# Tuning a minibinder against a Chryseobacterium metal-binding protein

The target is a metal-binding protein from Chryseobacterium.

Target sequence: MKKLPKLGCACEKHDLIESEYRTSIVGKDLTDDRNAEVSIIQCRLCQRIWLKYTVEFENSSDLNRWFKGIIAKKEVAEMKSENAIEYLENLPWYICGGNFFGSKEVFGEGKVNLELEK

Starting minibinder: NSSSPRGGTAAARERERRRRRRRRLQRLLAYLFEKRAEVRALLAGASGATRQEYRTKLAKTLYYIRRVRERLA

Folding the sequences together gives this model.
């Protein structure tokens, strides 16, 4: 059983509530026709900054896969949408999930798996 | 000469992108079939509000299966 780290803020929840975050769009990652949205999300409470990567299937918010990982403030300005996956893969951990069937959010590390998980 | 050997043409690169998209759609369809089977099993044992929730999930699953099949046709 993987032990989840304790992070100490509500923004550590797997689900995001938009009103609790400031969102900036970095762009779209078109690598391999992913058409993924890359954004920077800052928690309004603790000011922690997340890099979020979202792939929608069938252009539907009901059918997606997403990843979010902590990004250092100094690295935000340099972030390009095509570099987001590599950034996430080099983190000690990230959080990932999806919206279809209320998929469980889990911690991940290493290679980012963009496929919907069974 | 610093150039690499010629890669694919623009048409060849576009054809490769279409094949990747088709493979991605095929994998999505397989996923949806698995979820359809899972929801049907859950529905068979459900009652009340839980049964209605699973009926809604089944309807969405069937809708996306139809959409993906149309894209693959």
């Amino acid at each position: 059983m993987k032990k989840l780290p304790k992070l100490g803020c509500a923004c550590e929840k797997h689900d995001l509530i938009e009103s609790e975050y400031r969102t900036s769009i970095v762009g779209k990652d078109l690598t391999d026709d992913r058409n993924a949205e890359v954004s920077i999300i800052q928690c309004r409470l603790c000011q922690r900054i997340w890099l979020k990567y979202t792939v929608e299937f069938e252009n539907s918010s009901d059918l997606n896969r997403w990843f979010k990982g902590i990004i250092a403030k100094k690295e935000v300005a340099e972030m390009k949408s095509e570099n987001a996956i590599e950034y996430l893969e080099n983190l000690p951990w990230y959080i990932c999930g999806g919206n279809f069937f209320g998929s469980k959010e889990v911690f991940g590390e290493g290679k980012v798996n963009l496929e919907l998980e069974k | 000469n610093s150039s690499s050997p010629r890669g694919g043409t623009a048409a060849a690169r576009e054809r490769e992108r279409r094949r990747r998209r088709r493979r991605r759609l095929q994998r999505l369809l397989a996923y949806l079939f698995e979820k359809r089977a899972e929801v049907r099993a859950l529905l068979a044992g459900a009652s009340g509000a839980t049964r209605q929730e699973y009926r809604t999930k089944l309807a969405k699953t069937l809708y996306y299966i139809r959409r993906v099949r149309e894209r693959l046709a």

All structures and binding changes here are computed predictions for each variant, not measurements.

## 1. What does R27H+L32M do to the starting design?

Result: Predicted affinity holds about level. On the binder's first helix, R27 forms a salt bridge with target E115, which histidine reduces to a simple contact. M32 keeps leucine's contact with target F100 and also reaches target L63. A loss and a gain may be cancelling out. The starting design remains the template, the best design so far, on which each candidate is built.

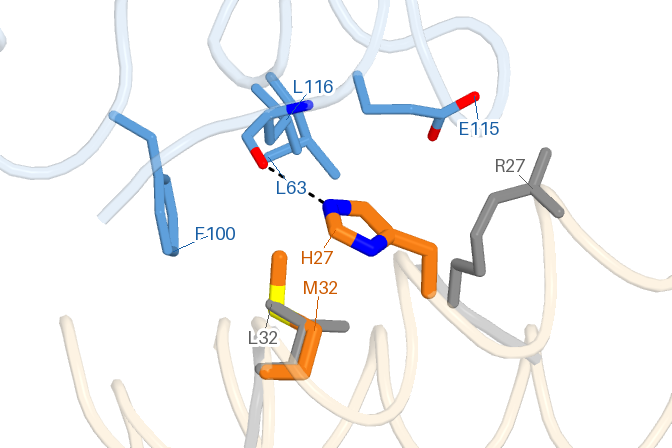
R27H+L32M near target L63, F100, E115 and L116, with old side chains in gray, new ones in orange and target residues in blue. Throughout, dashed lines are the polar contacts of just the one model drawn; only those that persist from model to model count as bonds in the text.

## 2. How does K57E+T61I fare?

Result: The candidate comes out behind in the prediction and is dropped. On the second helix, binder K57 rests against target F101, while T61 grazes target F100 and F101. The candidate cannot be placed reliably, so its contacts are unknown. Reversing a charge beside acidic target loops could be costly, as could crowding the two rings with isoleucine.

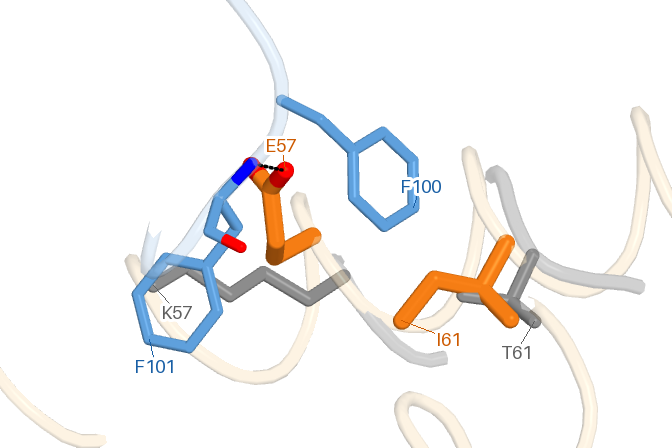
K57E+T61I beside target F100 and F101.

## 3. What happens with R27H+L62D?

Result: Predicted affinity rises, and both mutations enter the template. H27 gives up arginine's salt bridge to target E115 and only brushes target E115 and L116. Binder position 62, on the second helix, has no consistent target contact as either leucine or aspartate. The contacts do not explain the gain.

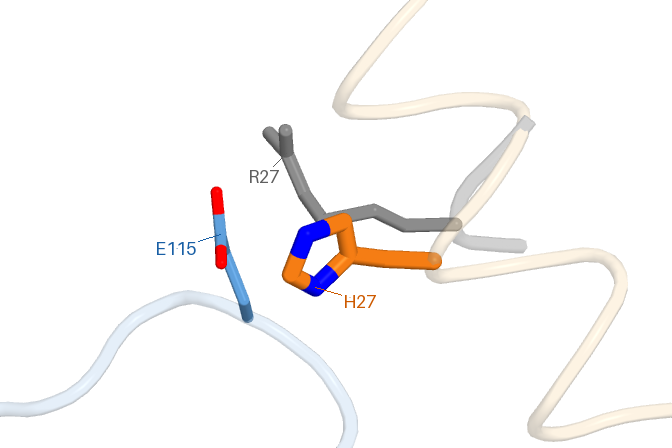
R27H beside target E115.

## 4. Does E34K+R67M change the prediction?

Result: The pair is computed to be unfavorable and is not kept. Binder R67, on the second helix, holds target E58 through a salt bridge and a backbone hydrogen bond. Methionine can make neither, and only skims target E58 and L63. On the first helix, K34 puts a positive charge against target K118. Either change could account for the setback, which comes despite a new salt bridge from binder R21 to target E58.

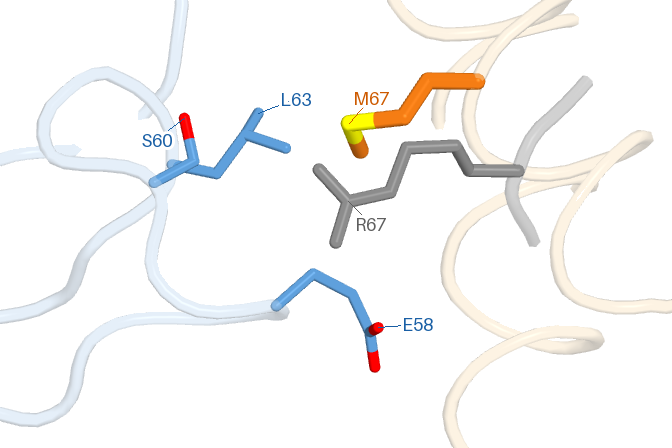
R67M near target E58, S60 and L63.

## 5. What is the effect of Y31L+K35S?

Result: Predicted affinity falls, so the template stands. On the first helix, Y31 lies against target L116, while K35 touches target F100 and hydrogen-bonds to the backbone of target F101. The candidate has no dependable bound structure. Both replacements are shorter and may fail to reach these loops.

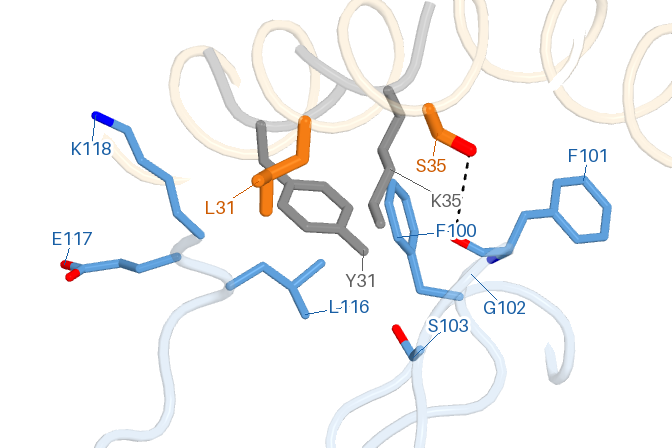
Y31L+K35S with target F100, F101, L116 and their neighbors.

## 6. Where does V68L+R71V land?

Result: It comes out far behind in the prediction and is discarded. Near the end of the second helix, V68 and R71 both touch target E58, with R71 adding a salt bridge. The new arrangement is uncertain, but valine cannot pair with a carboxylate. That loss is a plausible cause, though the bulkier L68 may contribute.

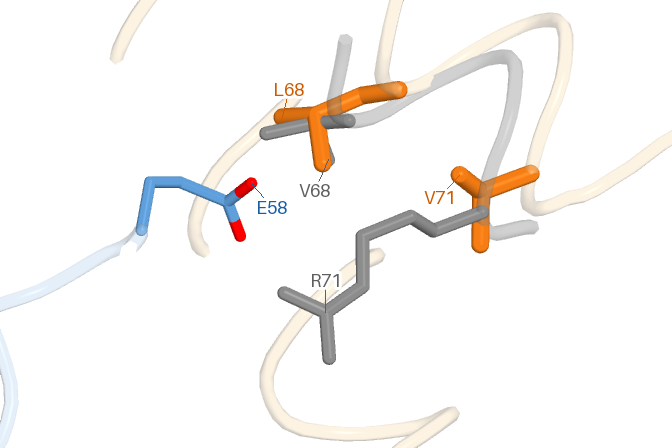
V68L+R71V near target E58, with the candidate overlaid on the template's pose.

## 7. What does K57M do on its own?

Result: The mutation is computed to be unfavorable, and lysine stays. Methionine could in principle mimic the hydrocarbon stretch that binder K57 lays against target F101, yet no convincing complex emerges. This suggests that lysine's charged tip matters too, which also fits the setback with K57E+T61I.

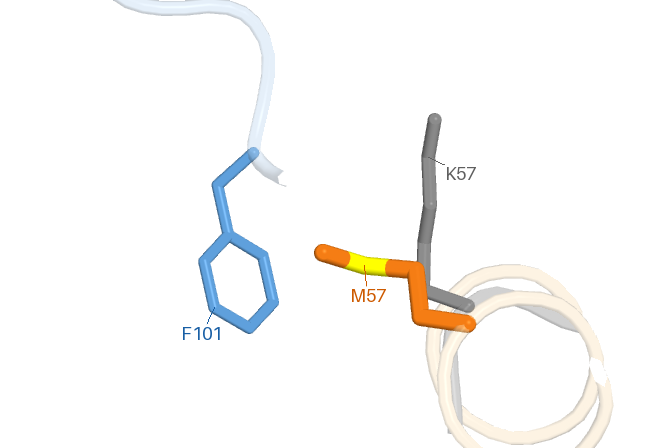
K57M beside target F101.

## 8. How does R17H+Y31I compare with the template?

Result: Predicted affinity drops, and neither mutation is kept. Binder R17, on the first helix, has no stable target contact in this template, whereas Y31 meets target L116. The candidate's placement is unresolved. Both candidates that trade Y31 for a smaller aliphatic residue lose ground, hinting that the aromatic ring is useful, although neither tests it alone.

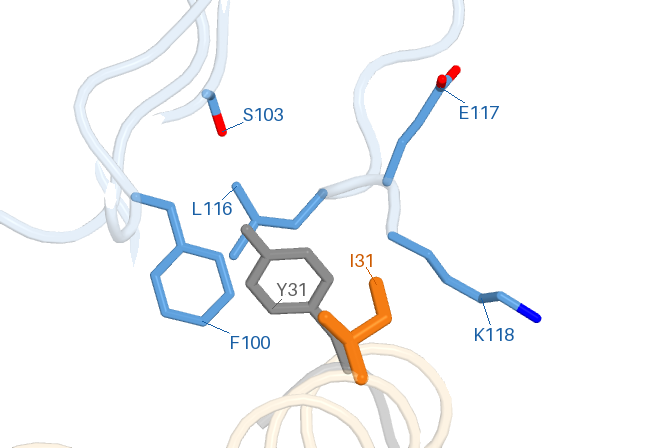
Y31I near target F100, L116, E117 and K118.

## 9. What follows from R20S+L28P?

Result: Predicted affinity falls sharply, and the template is unchanged. Binder R20 forms a salt bridge with target D32, and L28 sits against target F57. No trustworthy pose is found for the candidate. Serine removes the charge, while proline lacks the backbone NH that a helix relies on and probably distorts the first helix.

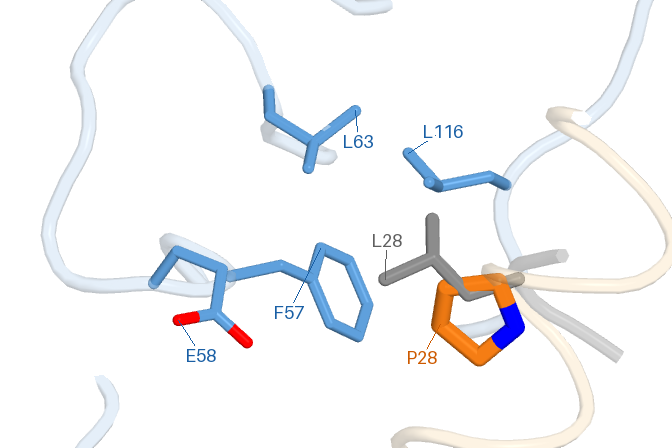
L28P among target F57, E58, L63 and L116.

## 10. What about P5D+R21I?

Result: This candidate comes out ahead in the prediction and becomes the template. Binder position 5, near the start of the first helix, makes no lasting target contact before or after. Farther along, I21 trades arginine's salt bridge with target D33 for close contact with target D32 and D33. Binder R17 now takes over that bridge and touches target D32 as well. Isoleucine may let its neighbor pair with the acidic loop, though a contribution from P5D cannot be excluded.

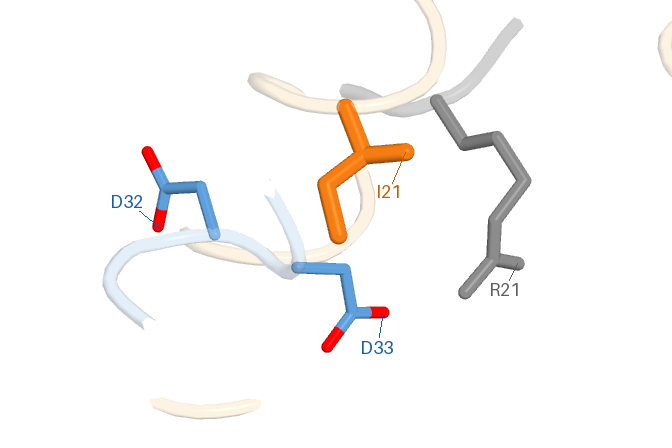
R21I beside target D32 and D33.

## 11. How does the template respond to R17K+R24F?

Result: The pair is computed to be strongly unfavorable and is left out. Binder R17 bridges to target D33. Two turns along, R24 hydrogen-bonds to the backbone of target D32, despite lying near the like charge of target R34. Lysine keeps the charge but has fewer ways to hydrogen-bond, and phenylalanine's ring has no donor. Without a reliable structure, these are only possible causes.

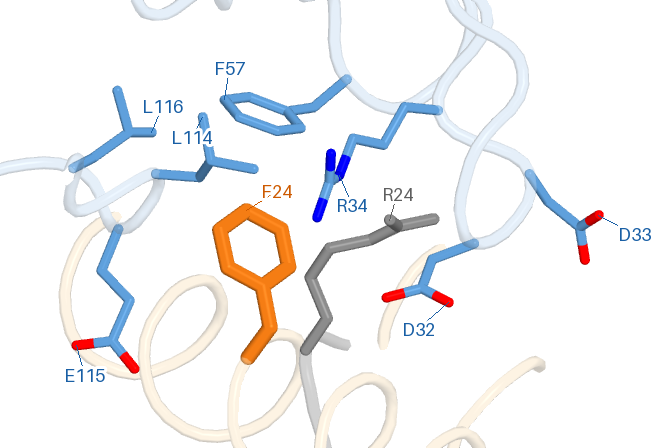
R24F near target D32, D33, R34, F57 and E115.

## 12. What does R24D+L28V bring?

Result: A large fall in predicted affinity leaves the template in place. The mutations remove binder R24's hydrogen bond to target D32 and shorten the side chain that meets target F57. The new contacts cannot be established. Aspartate may be repelled by target D32 and D33, while valine reaches less far than leucine and suits a helix less well.

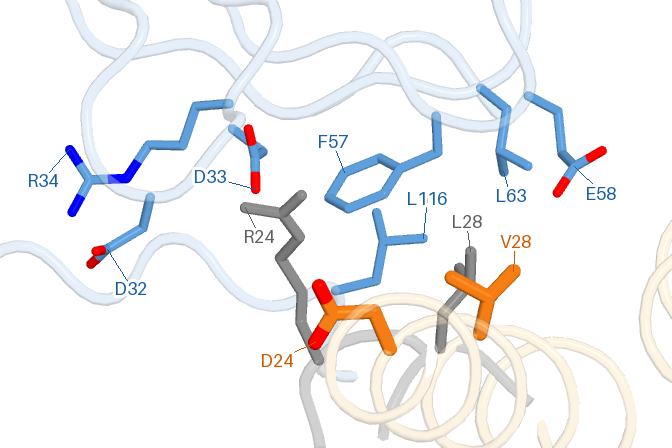
R24D+L28V with target D32, D33, R34, F57 and L63.

## 13. Does L32F+E34K shift the balance?

Result: The candidate comes out behind in the prediction and is set aside. Binder L32 only grazes target F100, whereas F32 settles against target L63 and F100. K34 still touches target K118, but now with a like charge. Elsewhere, binder R17, R20 and I21 lose contacts with target D32, as R17 and R20 gain them with target D33. E34K also appears in candidate 4, making repulsion a reasonable suspect, though it is never isolated.

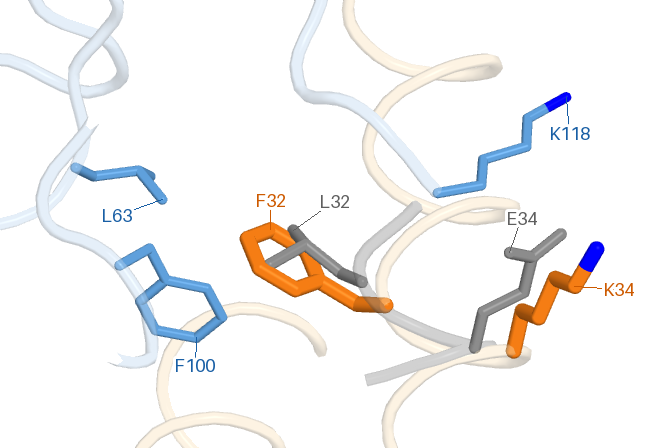
L32F+E34K beside target L63, F100 and K118.

## 14. How does I21K+R24S play out?

Result: Predicted affinity falls, and the template keeps both residues. Binder I21 touches target D32 and D33, and R24 bonds to the backbone of target D32. Neither K21 nor S24 holds a consistent target contact, so a looser grip on this loop is the likely cause. Putting a lysine near acidic residues does not guarantee a salt bridge.

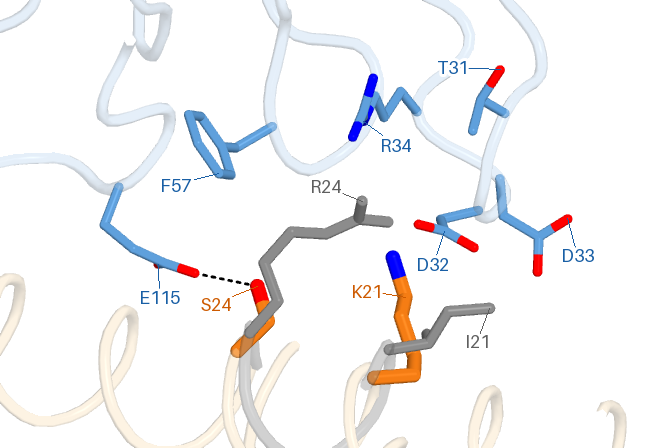
I21K+R24S near target T31, D32, D33 and R34.

## 15. What comes of R17Y+R24Q?

Result: The pair finishes far behind in the prediction and is rejected. Tyrosine cannot reproduce binder R17's salt bridge to target D33, and glutamine may be too short for R24's bond to target D32. How the candidate would sit on the target remains unclear, so neither explanation can be checked.

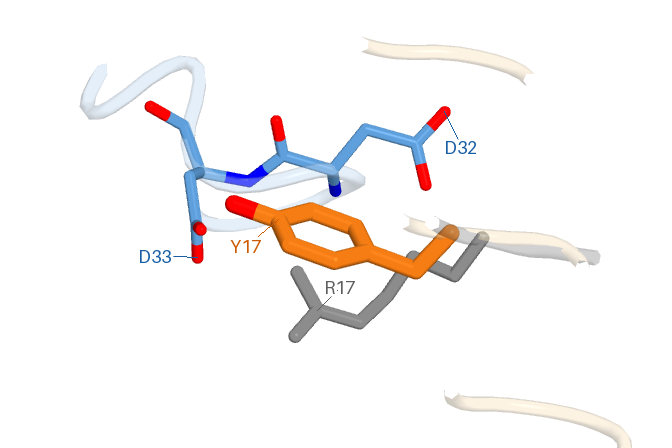
R17Y near target D32 and D33, with the candidate overlaid on the template's pose.

## 16. What does R24Y do alone?

Result: Predicted affinity is essentially unchanged, and the template retains R24. Tyrosine gives up the hydrogen bond to target D32, removes the like-charge pairing with target R34 and leans on target E115 instead. Binder Y64 and R67 also gain contact with target F57. Arginine is thus replaceable here, which casts some suspicion on the R17 mutations in candidates 11 and 15.

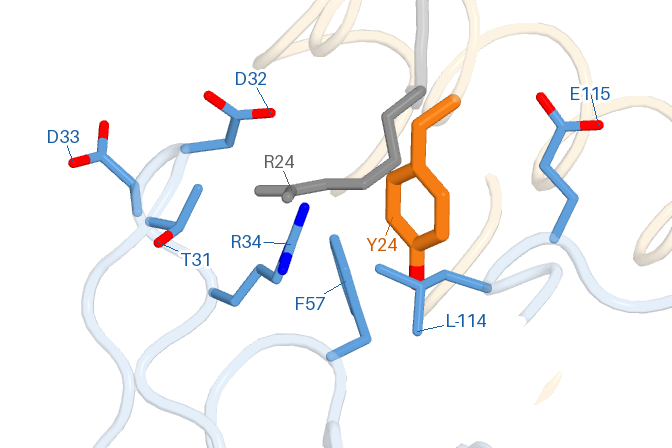
R24Y among target D32, R34, F57 and E115.

## 17. How does T61A fare?

Result: Predicted affinity rises sharply, and T61A joins the template. Threonine only brushes target F100 and F101, while the smaller alanine sits directly against target F100. On the other helix, binder Y31 gains hydrogen bonds to the backbones of target F100 and E117, and K35 reaches target K118. Some contacts go, including binder Y64's hydrogen bond to target S60.

Alanine favors helices and probably lets the target's ring nestle closer. That reading also fits the setback with the bulkier isoleucine in K57E+T61I.

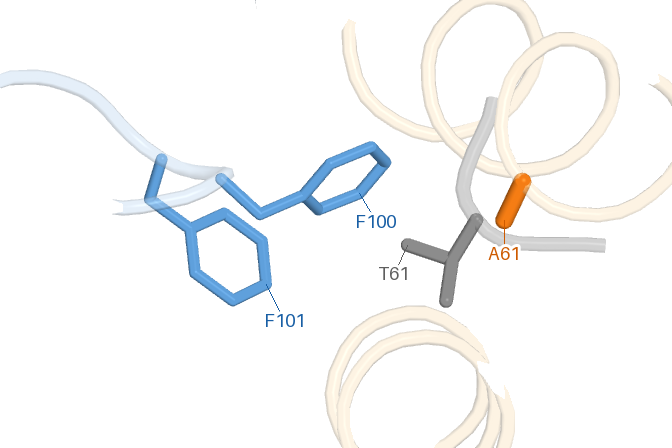
T61A beside target F100 and F101.

## 18. What is the effect of I21F?

Result: The mutation is computed to be unfavorable, so isoleucine stays. Binder I21 touches target D32 and D33, but F21 touches only the latter, and binder R17 loses its salt bridge to target D33. The larger ring may disturb the fit that allows this charge pair to form.

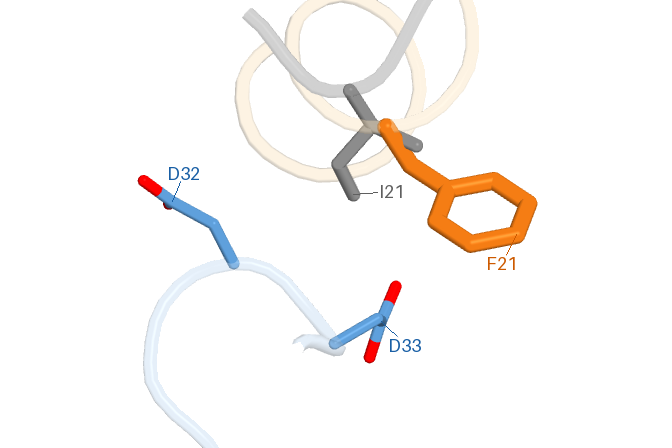
I21F beside target D32 and D33.

## The final design and what this target wants

The best design is candidate 17, which carries P5D+R21I+R27H+T61A+L62D. It comes out far ahead of the start in the prediction, with a confidently modelled interface.

Final sequence: NSSSDRGGTAAARERERRRRIRRRLQHLLAYLFEKRAEVRALLAGASGATRQEYRTKLAKADYYIRRVRERLA

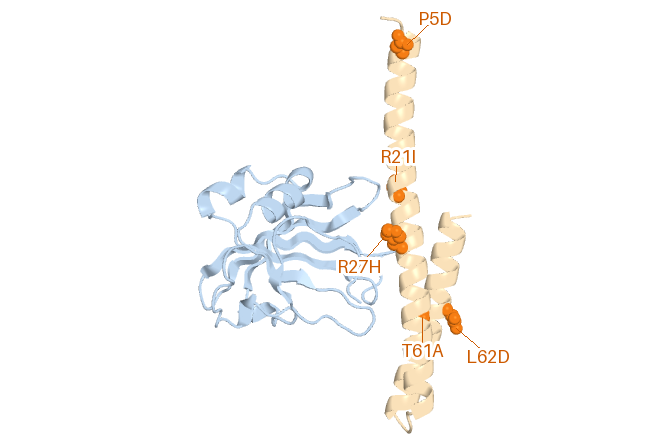
The final complex, with the target in pale blue, the binder in pale orange and side chains that differ from the start as orange spheres.

The site is made of loops, and the predictions favor a binder that meets their hydrophobic residues with a closely fitted helical face. Binder L25, L28 and V68 cover target F57, L32 meets target L63, and V39 and L42 meet target F101. Binder Y31 and Y64 both touch target F100 while hydrogen-bonding to the loops. The clearest single gain comes from a small side chain, alanine, at binder position 61 against that same ring.

Around this core, the predictions favor positive side chains that pair with the target's acids: binder R17 with target D33, R20 with target D32, K57 and K60 with target D62, and R67 and R71 with target E58. Binder E34 supplies the opposite charge for target K118. Isoleucine appears to suit binder position 21, while position 24 accepts arginine or tyrosine.

The predictions disfavor methionine at binder position 57 and phenylalanine at 21. With less certainty, because the mutations come in pairs, they also argue against replacing binder R17, R67 or R71, shortening Y31 or K35, putting lysine at 34, or exchanging L28 for valine or proline.